# Side-chain changes in a minibinder against the putative HNH nuclease YajD

The target was the putative HNH nuclease YajD from a Lachnospiraceae bacterium, possibly one domain of the protein, and the binder was a helical miniprotein of 86 residues.

Target sequence: MYTEEQRQTGEWVRRITAASYRGWKAFYHTTAWKRKRRKILERDHNACQRCRQKGRYRRAVTVHHVRHLKNVPELALEDSNLLSLCSECHEEMHPEKHAGQHKKIKGYENIERW

Starting binder sequence: SKKSDKKLKKLRDELWDLHDELWESEAKHGYNSPESKKLEKKIDKKEDEATKEIRRILKKGEPVSEENQLFVEDILNQIEEEILNN

The predicted pose of the binder on its target:
């Protein structure tokens, strides 16, 4: 059950996916994502939240969707669905990236991950 | 129109490339590093260019592609957010 704003977000993300040859990756290029990513990094004080829970500090380098964008686009811009992570913790939460490795595409170097 | 679509696509592609550069710079140099702030200024300038073209298109009622319509919506929503947060 989603709010009207969340339903509109989901529709917008699906429209982007359908209209762009980049698919779901197009969402990560939007100004909406740039603005939200900045707000989440500020919320999290530029610190990896998983490392912080363990009593450590590591600088965050990415903002991660807890419920994945492809599965729940309605929550693409929801603060509670977003978490700042360092590269190490981000890799741990995306084990398929380890198995899939980035050797597949010659003209699109990062197509499988966001 | 085809001319308006082509110009918006160019502005969108350039802006999206700048976003990729910004993410890479922030990962390498830090969120508020001088390198990243320089890219933010380029992004702001490109957003202003896109806003000018969008206002022209809307004033004249010129049609654009669905992909460009989504870009227009993205830019206009950012402007509204900036107004509400100030």
């Amino acid at each position: 059950m989603y709010t009207e704003e969340q339903r509109q977000t989901g529709e917008w993300v699906r429209r982007i996916t359908a209209a762009s040859y980049r698919g779901w990756k197009a969402f990560y290029h939007t100004t909406a994502w740039k603005r939200k990513r900045r707000k989440i990094l500020e919320r999290d004080h530029n610190a990896c939240q998983r490392c912080r829970q363990k009593g450590r500090y590591r600088r965050a380098v990415t903002v991660h969707h807890v419920r994945h964008l492809k599965n729940v686009p309605e929550l693409a811009l929801e603060d509670s669905n977003l978490l700042s992570l360092c590269s190490e913790c981000h890799e741990e939460m995306h084990p398929e990236k380890h198995a899939g490795q980035h050797k597949k595409i010659k003209g699109y170097e990062n197509i499988e991950r966001w | 129109s085809k001319k308006s679509d082509k110009k918006l696509k160019k502005l969108r592609d350039e802006l999206w490339d700048l976003h990729d550069e910004l993410w890479e710079s922030e990962a390498k140099h830090g969120y508020n590093s001088p390198e990243s702030k320089k890219l933010e200024k380029k992004i702001d300038k490109k957003e202003d260019e896109a806003t000018k073209e969008i206002r022209r298109i809307l004033k004249k009622g010129e049609p654009v592609s669905e992909e460009n319509q989504l870009f227009v919506e993205d830019i206009l929503n950012q402007i509204e957010e900036e107004i509400l947060n100030n």

The site on the target was mostly helical and rich in positive charge. Binder helix 1 ran past target R22, H29, K34, R37 and R59, helix 2 faced K34 and R38, and helix 3 lay along W12, R15, T30 to A32 and R35.

All structures and binding effects described here were computed, and none is an experimental observation. Each variant was compared with the parent, the best design up to that point.

## W16K

W16K, in helix 1, was predicted to destabilize the complex severely. The tryptophan had packed against target R22, A26 and H29 and hydrogen-bonded to the H29 backbone. With lysine, no reliable binding arrangement emerged. A flexible cation probably could not replace a broad ring, particularly beside an arginine.

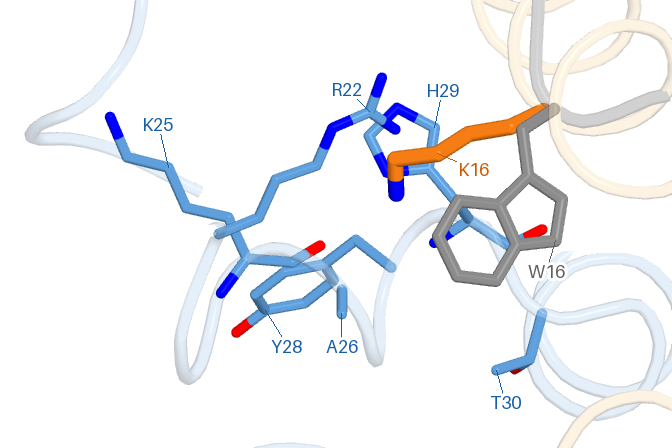
W16K laid onto the parent's pose near target R22, A26 and H29, with the old side chain gray, the new one orange and target residues blue. These views use one predicted model apiece and draw its polar contacts as dashes; the text follows the consensus of the predictions, so the two can differ.

## E66Q

The helix 3 change E66Q was predicted to diminish binding. Glutamate had formed a salt bridge with target R15, whereas glutamine made no lasting contact. Since the two are similar in size, the charge probably mattered, although distant contacts with target E42 and R59 also disappeared.

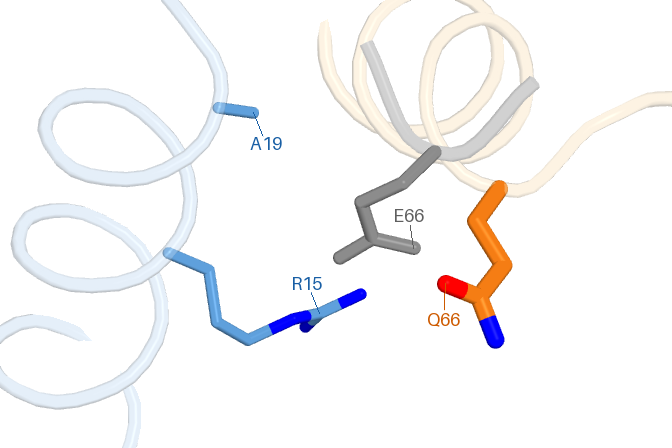
E66Q beside target R15 and A19.

## D74K

D74K, also in helix 3, was computed to be highly unfavorable. Aspartate had nestled against target W12, T30 and T31, hydrogen-bonding to the backbone of T31 and A32. The lysine variant could not be placed with confidence. A carboxylate accepts hydrogen bonds from backbone amides, a role that lysine cannot fill.

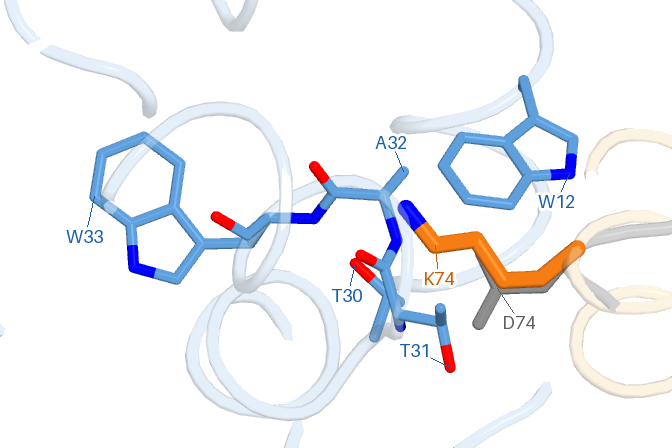
D74K laid onto the parent's pose near target W12, T30, T31 and A32.

## W23Y

In helix 1, W23Y was predicted to stabilize the complex. Tryptophan had rested on target K34 and R37. Tyrosine kept R37, packed against W33 and hydrogen-bonded to the backbone of Y28, while binder W16 lost its hydrogen bond to target H29. A smaller ring tipped with a hydroxyl apparently fitted better. This variant became the parent.

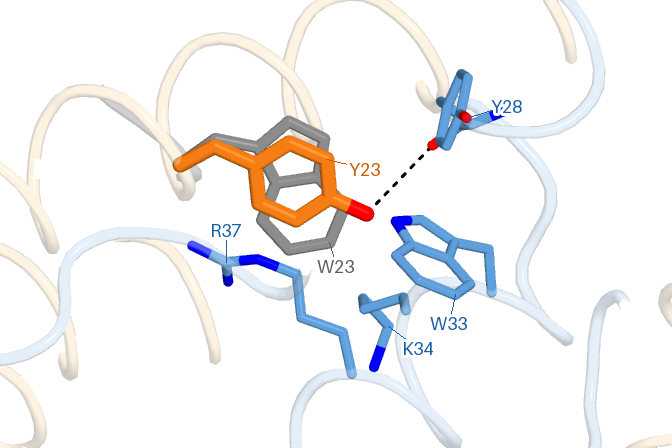
W23Y among target Y28, W33, K34 and R37.

## L22E

The neighboring change L22E was predicted to boost binding. Leucine had leaned on target K34, and glutamate instead formed a salt bridge with R38. Binder W16 regained its hydrogen bond, and binder E47 paired with target R35. A less hydrophobic residue may have suited this charged surface. W23Y/L22E was carried forward as the parent.

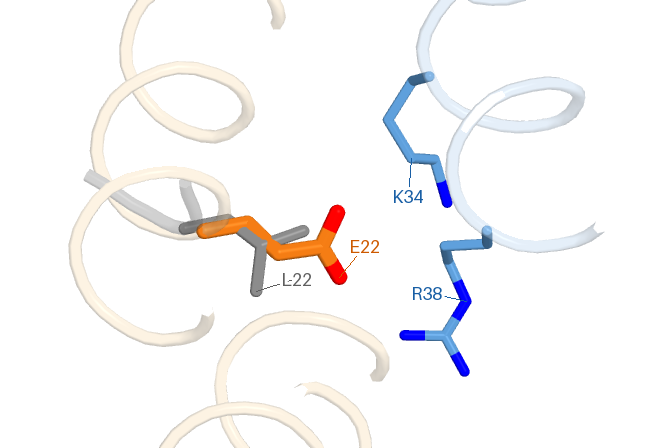
L22E beside target K34 and R38.

## N86Q

At the binder's C-terminus, N86Q left predicted binding essentially unchanged. Neither amide made a persistent contact with the target, so the added methylene had little to act on. The parent was retained.

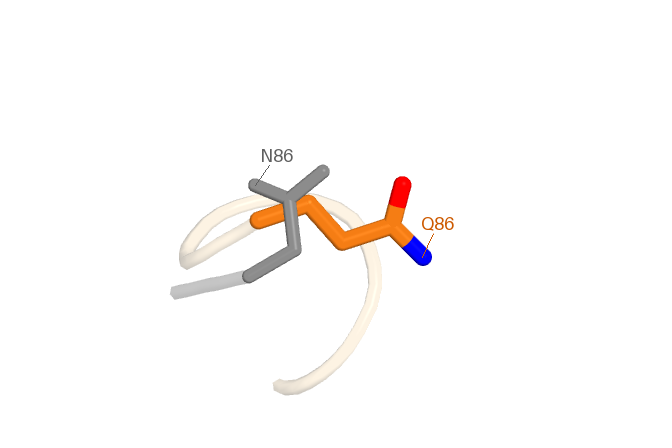
N86Q, with no target residue near enough to draw.

## H19Y

H19Y, in helix 1, gave a much poorer predicted binder. Histidine had hydrogen-bonded to the backbone of target H29 and packed against T31 and K34. Tyrosine preserved the packing but bonded to T31 instead. Binder W16 also lost contact with target A26, and binder E73 its hydrogen bond to target W12, suggesting that the longer ring disturbed the surrounding fit.

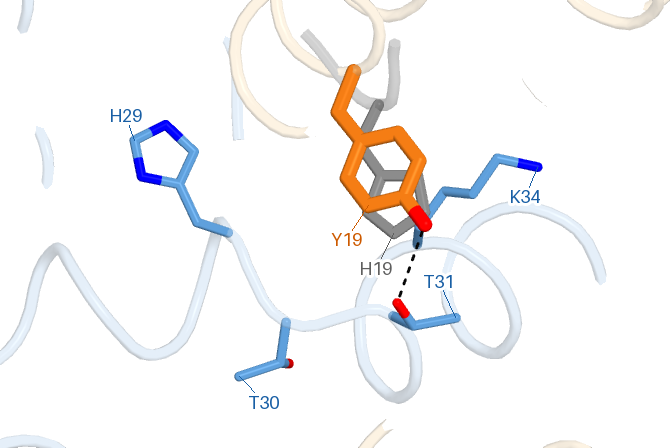
H19Y among target H29, T30, T31 and K34.

## E81M

The helix 3 change E81M was computed to be neutral and was not kept. E81 had paired with target R35 in the starting design, but in the current parent it had no stable contact, and binder E82 held that arginine. Methionine found no partner either.

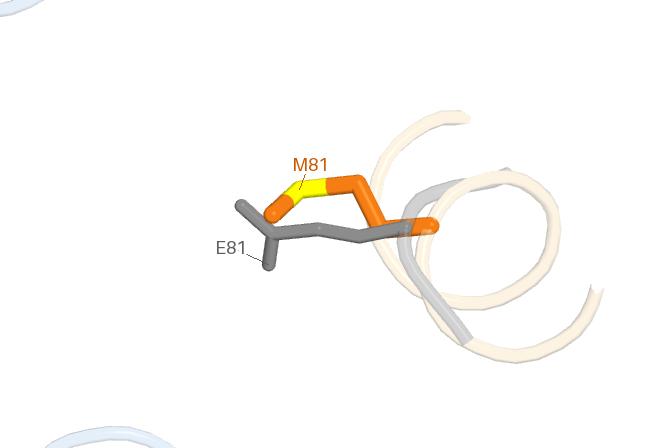
E81M, with no target residue within drawing range.

## E22A

E22A was predicted to bind about as tightly as the parent, which stayed in place. Alanine only grazed target K34, and the salt bridges from binder positions 22 and 26 to target R38 vanished. The earlier gain from L22E may therefore have owed more to removing leucine than to adding charge.

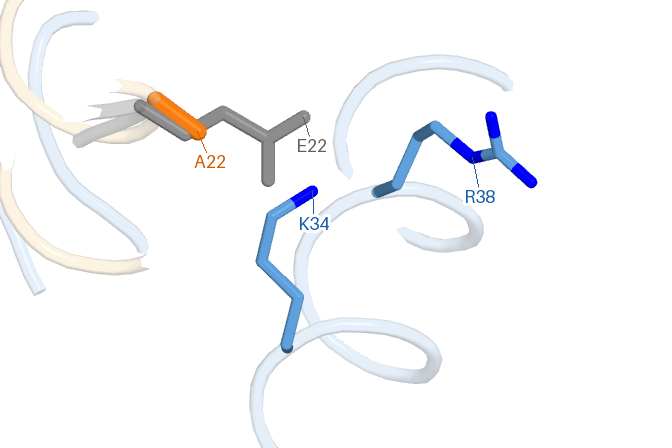
E22A beside target K34 and R38.

## E47K

Reversing a charge in helix 2 with E47K was predicted to destabilize the complex. Glutamate had paired with target R35, whereas lysine merely brushed T31. Binder E82 lost its bridge to R35 too, as did binder E26 to R38. The new cation was probably a poor match for this basic patch.

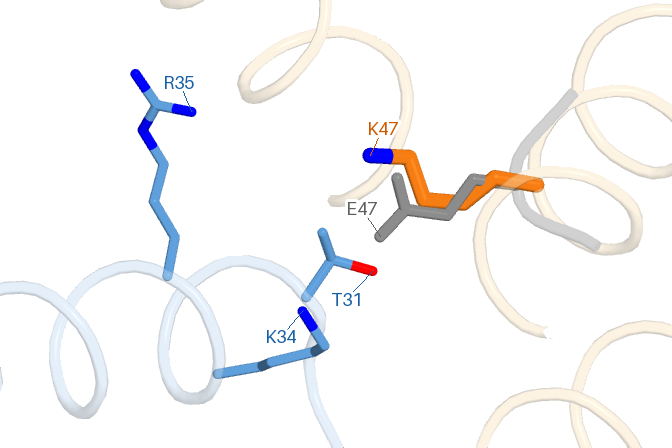
E47K near target T31, K34 and R35.

## E40R

E40R, also in helix 2, had no appreciable effect on predicted binding and was not adopted. Glutamate had formed salt bridges with target K34 and R38 while packing against R38. Arginine maintained that packing despite the like charges, and binder D44 took up a bridge to R38, which may have compensated.

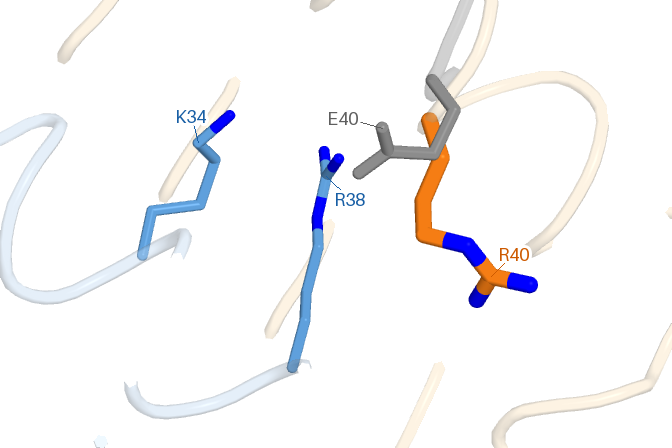
E40R facing target K34 and R38.

## W16Q

The W16Q variant was predicted to bind far more weakly. It removed the ring that lay against target R22, A26 and H29 and, like W16K, yielded no dependable pose. Because glutamine is uncharged, the shared outcome pointed to loss of the tryptophan itself as the main cause.

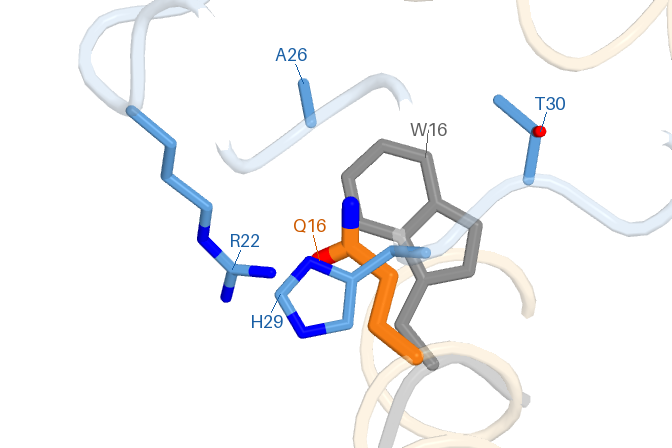
W16Q laid onto the parent's pose near target R22, A26, H29 and T30.

## E82K

Near the end of helix 3, E82K made little difference to predicted binding, and the parent stood. A salt bridge with target R35 gave way to a close approach of like charges, while binder E26 gained packing against target L41. The contacts did not clearly explain this tolerance.

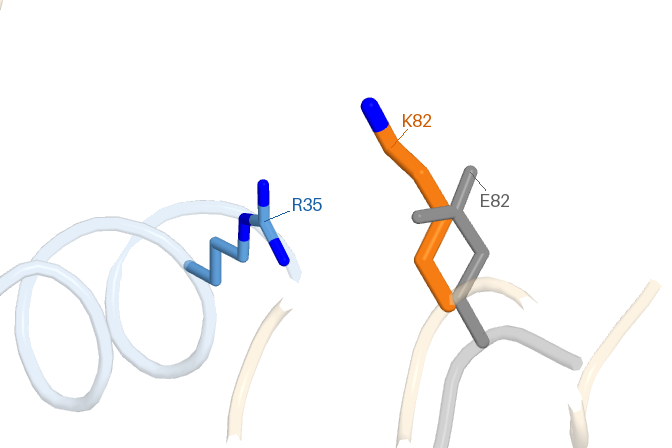
E82K beside target R35.

## E40K

E40K was computed to be unfavorable. Lysine lost the glutamate's bridges to target K34 and R38 and made no enduring contact of its own. Arginine had been tolerated here, so charge alone could not account for the result. Packing against R38, which both glutamate and arginine provided, may have made the difference.

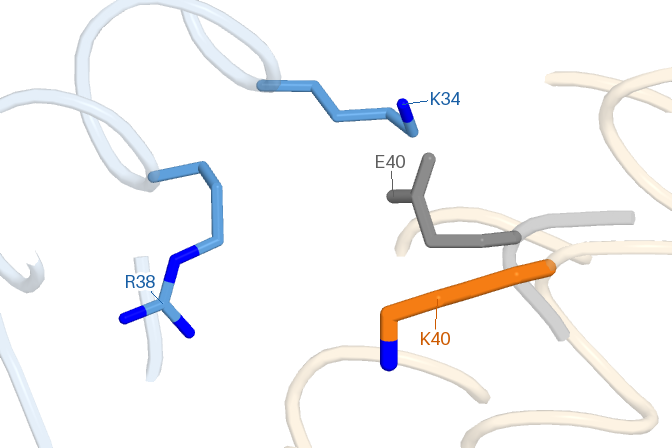
E40K near target K34 and R38.

## D74E

Lengthening an acid by one methylene, D74E was predicted to diminish binding sharply. Glutamate still packed against target T30 and T31 and hydrogen-bonded to T31, but it lost W12 and the A32 backbone. Binder W16 also lost its bond to target H29. Charge was evidently insufficient, and the site seemed to require the short reach of aspartate.

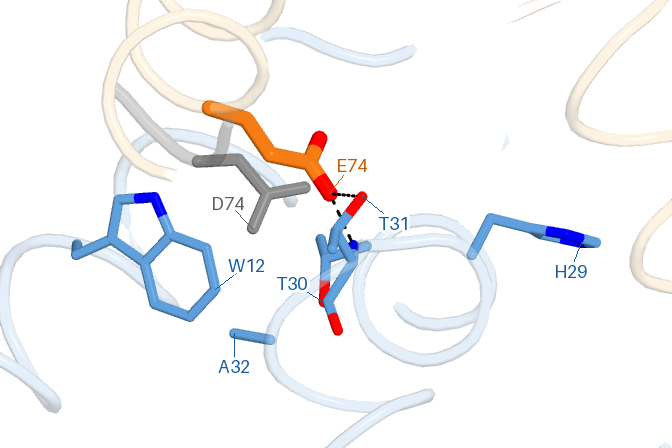
D74E among target W12, T30, T31 and A32.

## K28E

In helix 1, K28E was predicted to leave the stability of the complex much as it was, and it was not kept. Both residues hydrogen-bonded to target R59 through their own backbone, an interaction that depends little on the side chain.

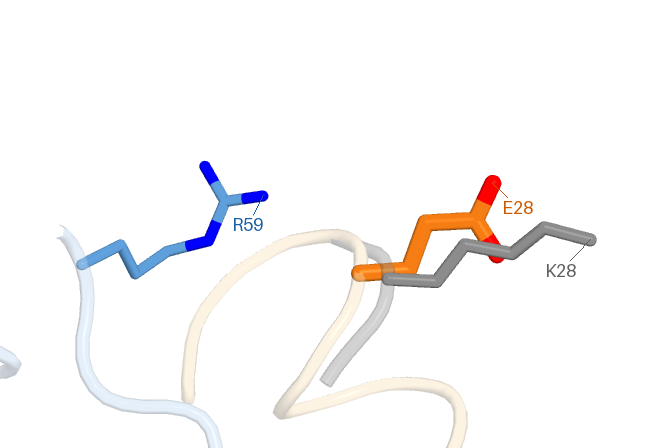
K28E beside target R59.

## L15K

L15K, in helix 1, produced a far poorer predicted binder. Leucine had made only glancing contact with target T31, and lysine made none that persisted. However, binder W16 and H19 both lost their hydrogen bonds to the target H29 backbone, while binder D13 and D17 paired with target R22. The helix may have shifted, suggesting that leucine helped position its neighbors.

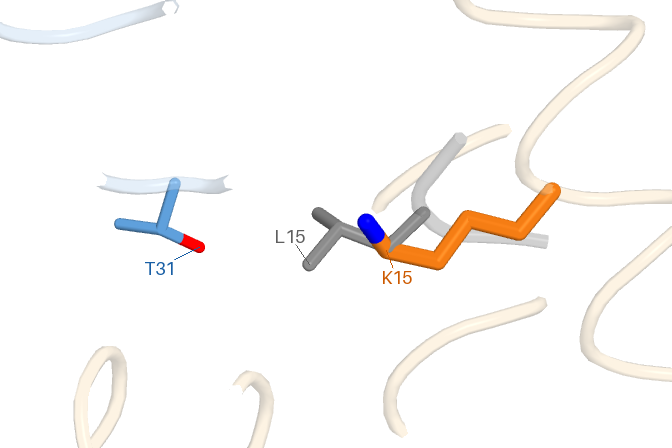
L15K near target T31.

## E67Y

The helix 3 variant E67Y was predicted to bind more weakly. Glutamate had touched target S20, and tyrosine covered both A19 and S20, but binder W16 lost its packing against target A26. The added bulk or the lost negative charge may have outweighed the wider contact.

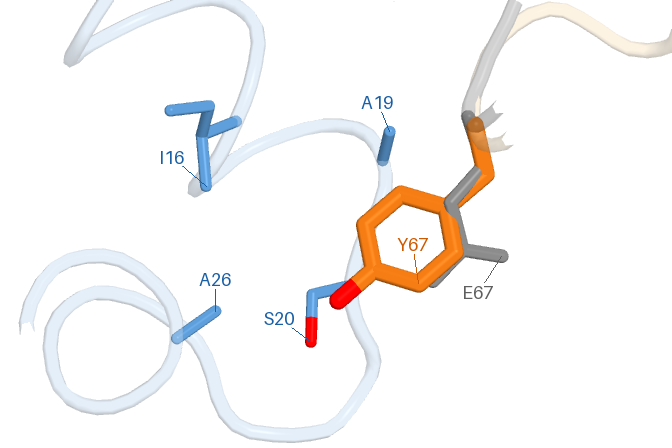
E67Y near target I16, A19, S20 and A26.

## Y23D

Y23D was predicted to diminish binding. Aspartate formed a salt bridge with target K34 but gave up the tyrosine's packing against K34 and R37 and its hydrogen bond to the Y28 backbone. Binder E40 lost its own bridge to K34, so the ring had apparently been traded for little net gain in charge pairing.

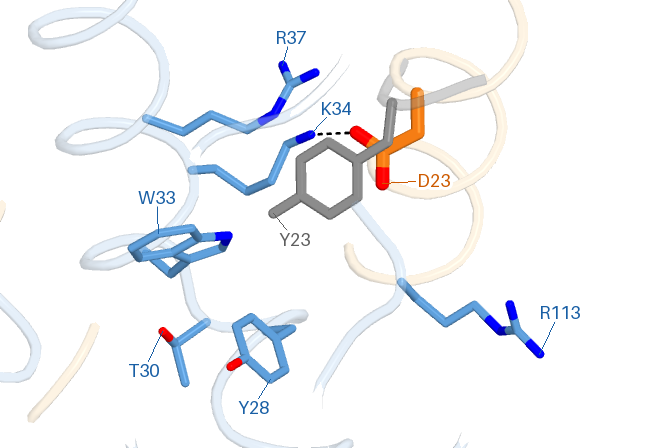
Y23D among target Y28, W33, K34 and R37.

## The final design

The best design overall was W23Y/L22E. It was predicted to bind much more tightly than the starting design, and its interface was modelled with confidence.

Final binder sequence: SKKSDKKLKKLRDELWDLHDEEYESEAKHGYNSPESKKLEKKIDKKEDEATKEIRRILKKGEPVSEENQLFVEDILNQIEEEILNN

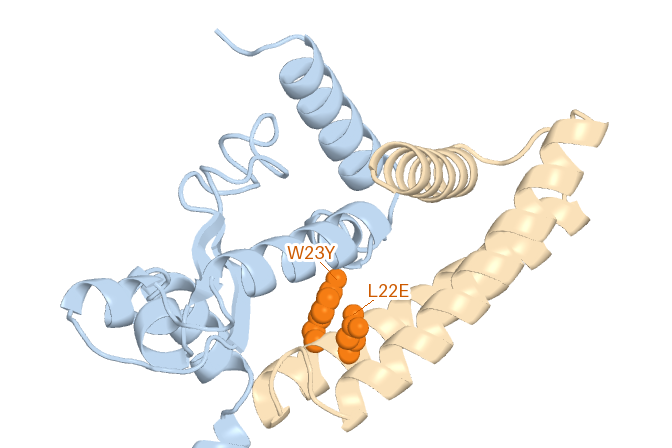
The final complex, with the target pale blue, the binder pale orange and the side chains changed from the start, E22 and Y23, as orange spheres.

## What this target wants from a binder

The predictions favored a close fit around target H29 to A32. Binder W16 supplied a broad ring, H19 a compact hydrogen-bonding ring, and D74 a short carboxylate directed at the target backbone. Every replacement tried at these positions carried a large predicted penalty, as did lysine in place of the adjacent L15. At binder position 23, tyrosine was preferred over both tryptophan and aspartate, probably because it combined packing with a hydrogen bond to the target backbone.

Around this center, the predictions favored acids at binder positions 66 and 47, facing target R15 and R35. Position 40 accepted glutamate or arginine, both of which packed against target R38. At position 22, glutamate was preferred to leucine, and alanine served about as well. Binder positions 28, 81, 82 and 86 tolerated the changes tried.

The computed results argued against lysine at binder positions 15, 16, 40, 47 and 74, against tyrosine at 19 and 67, and against lengthening D74 even while preserving its charge. Acidic side chains often suited this basic surface, but an added salt bridge was not predicted to make up for a lost fit.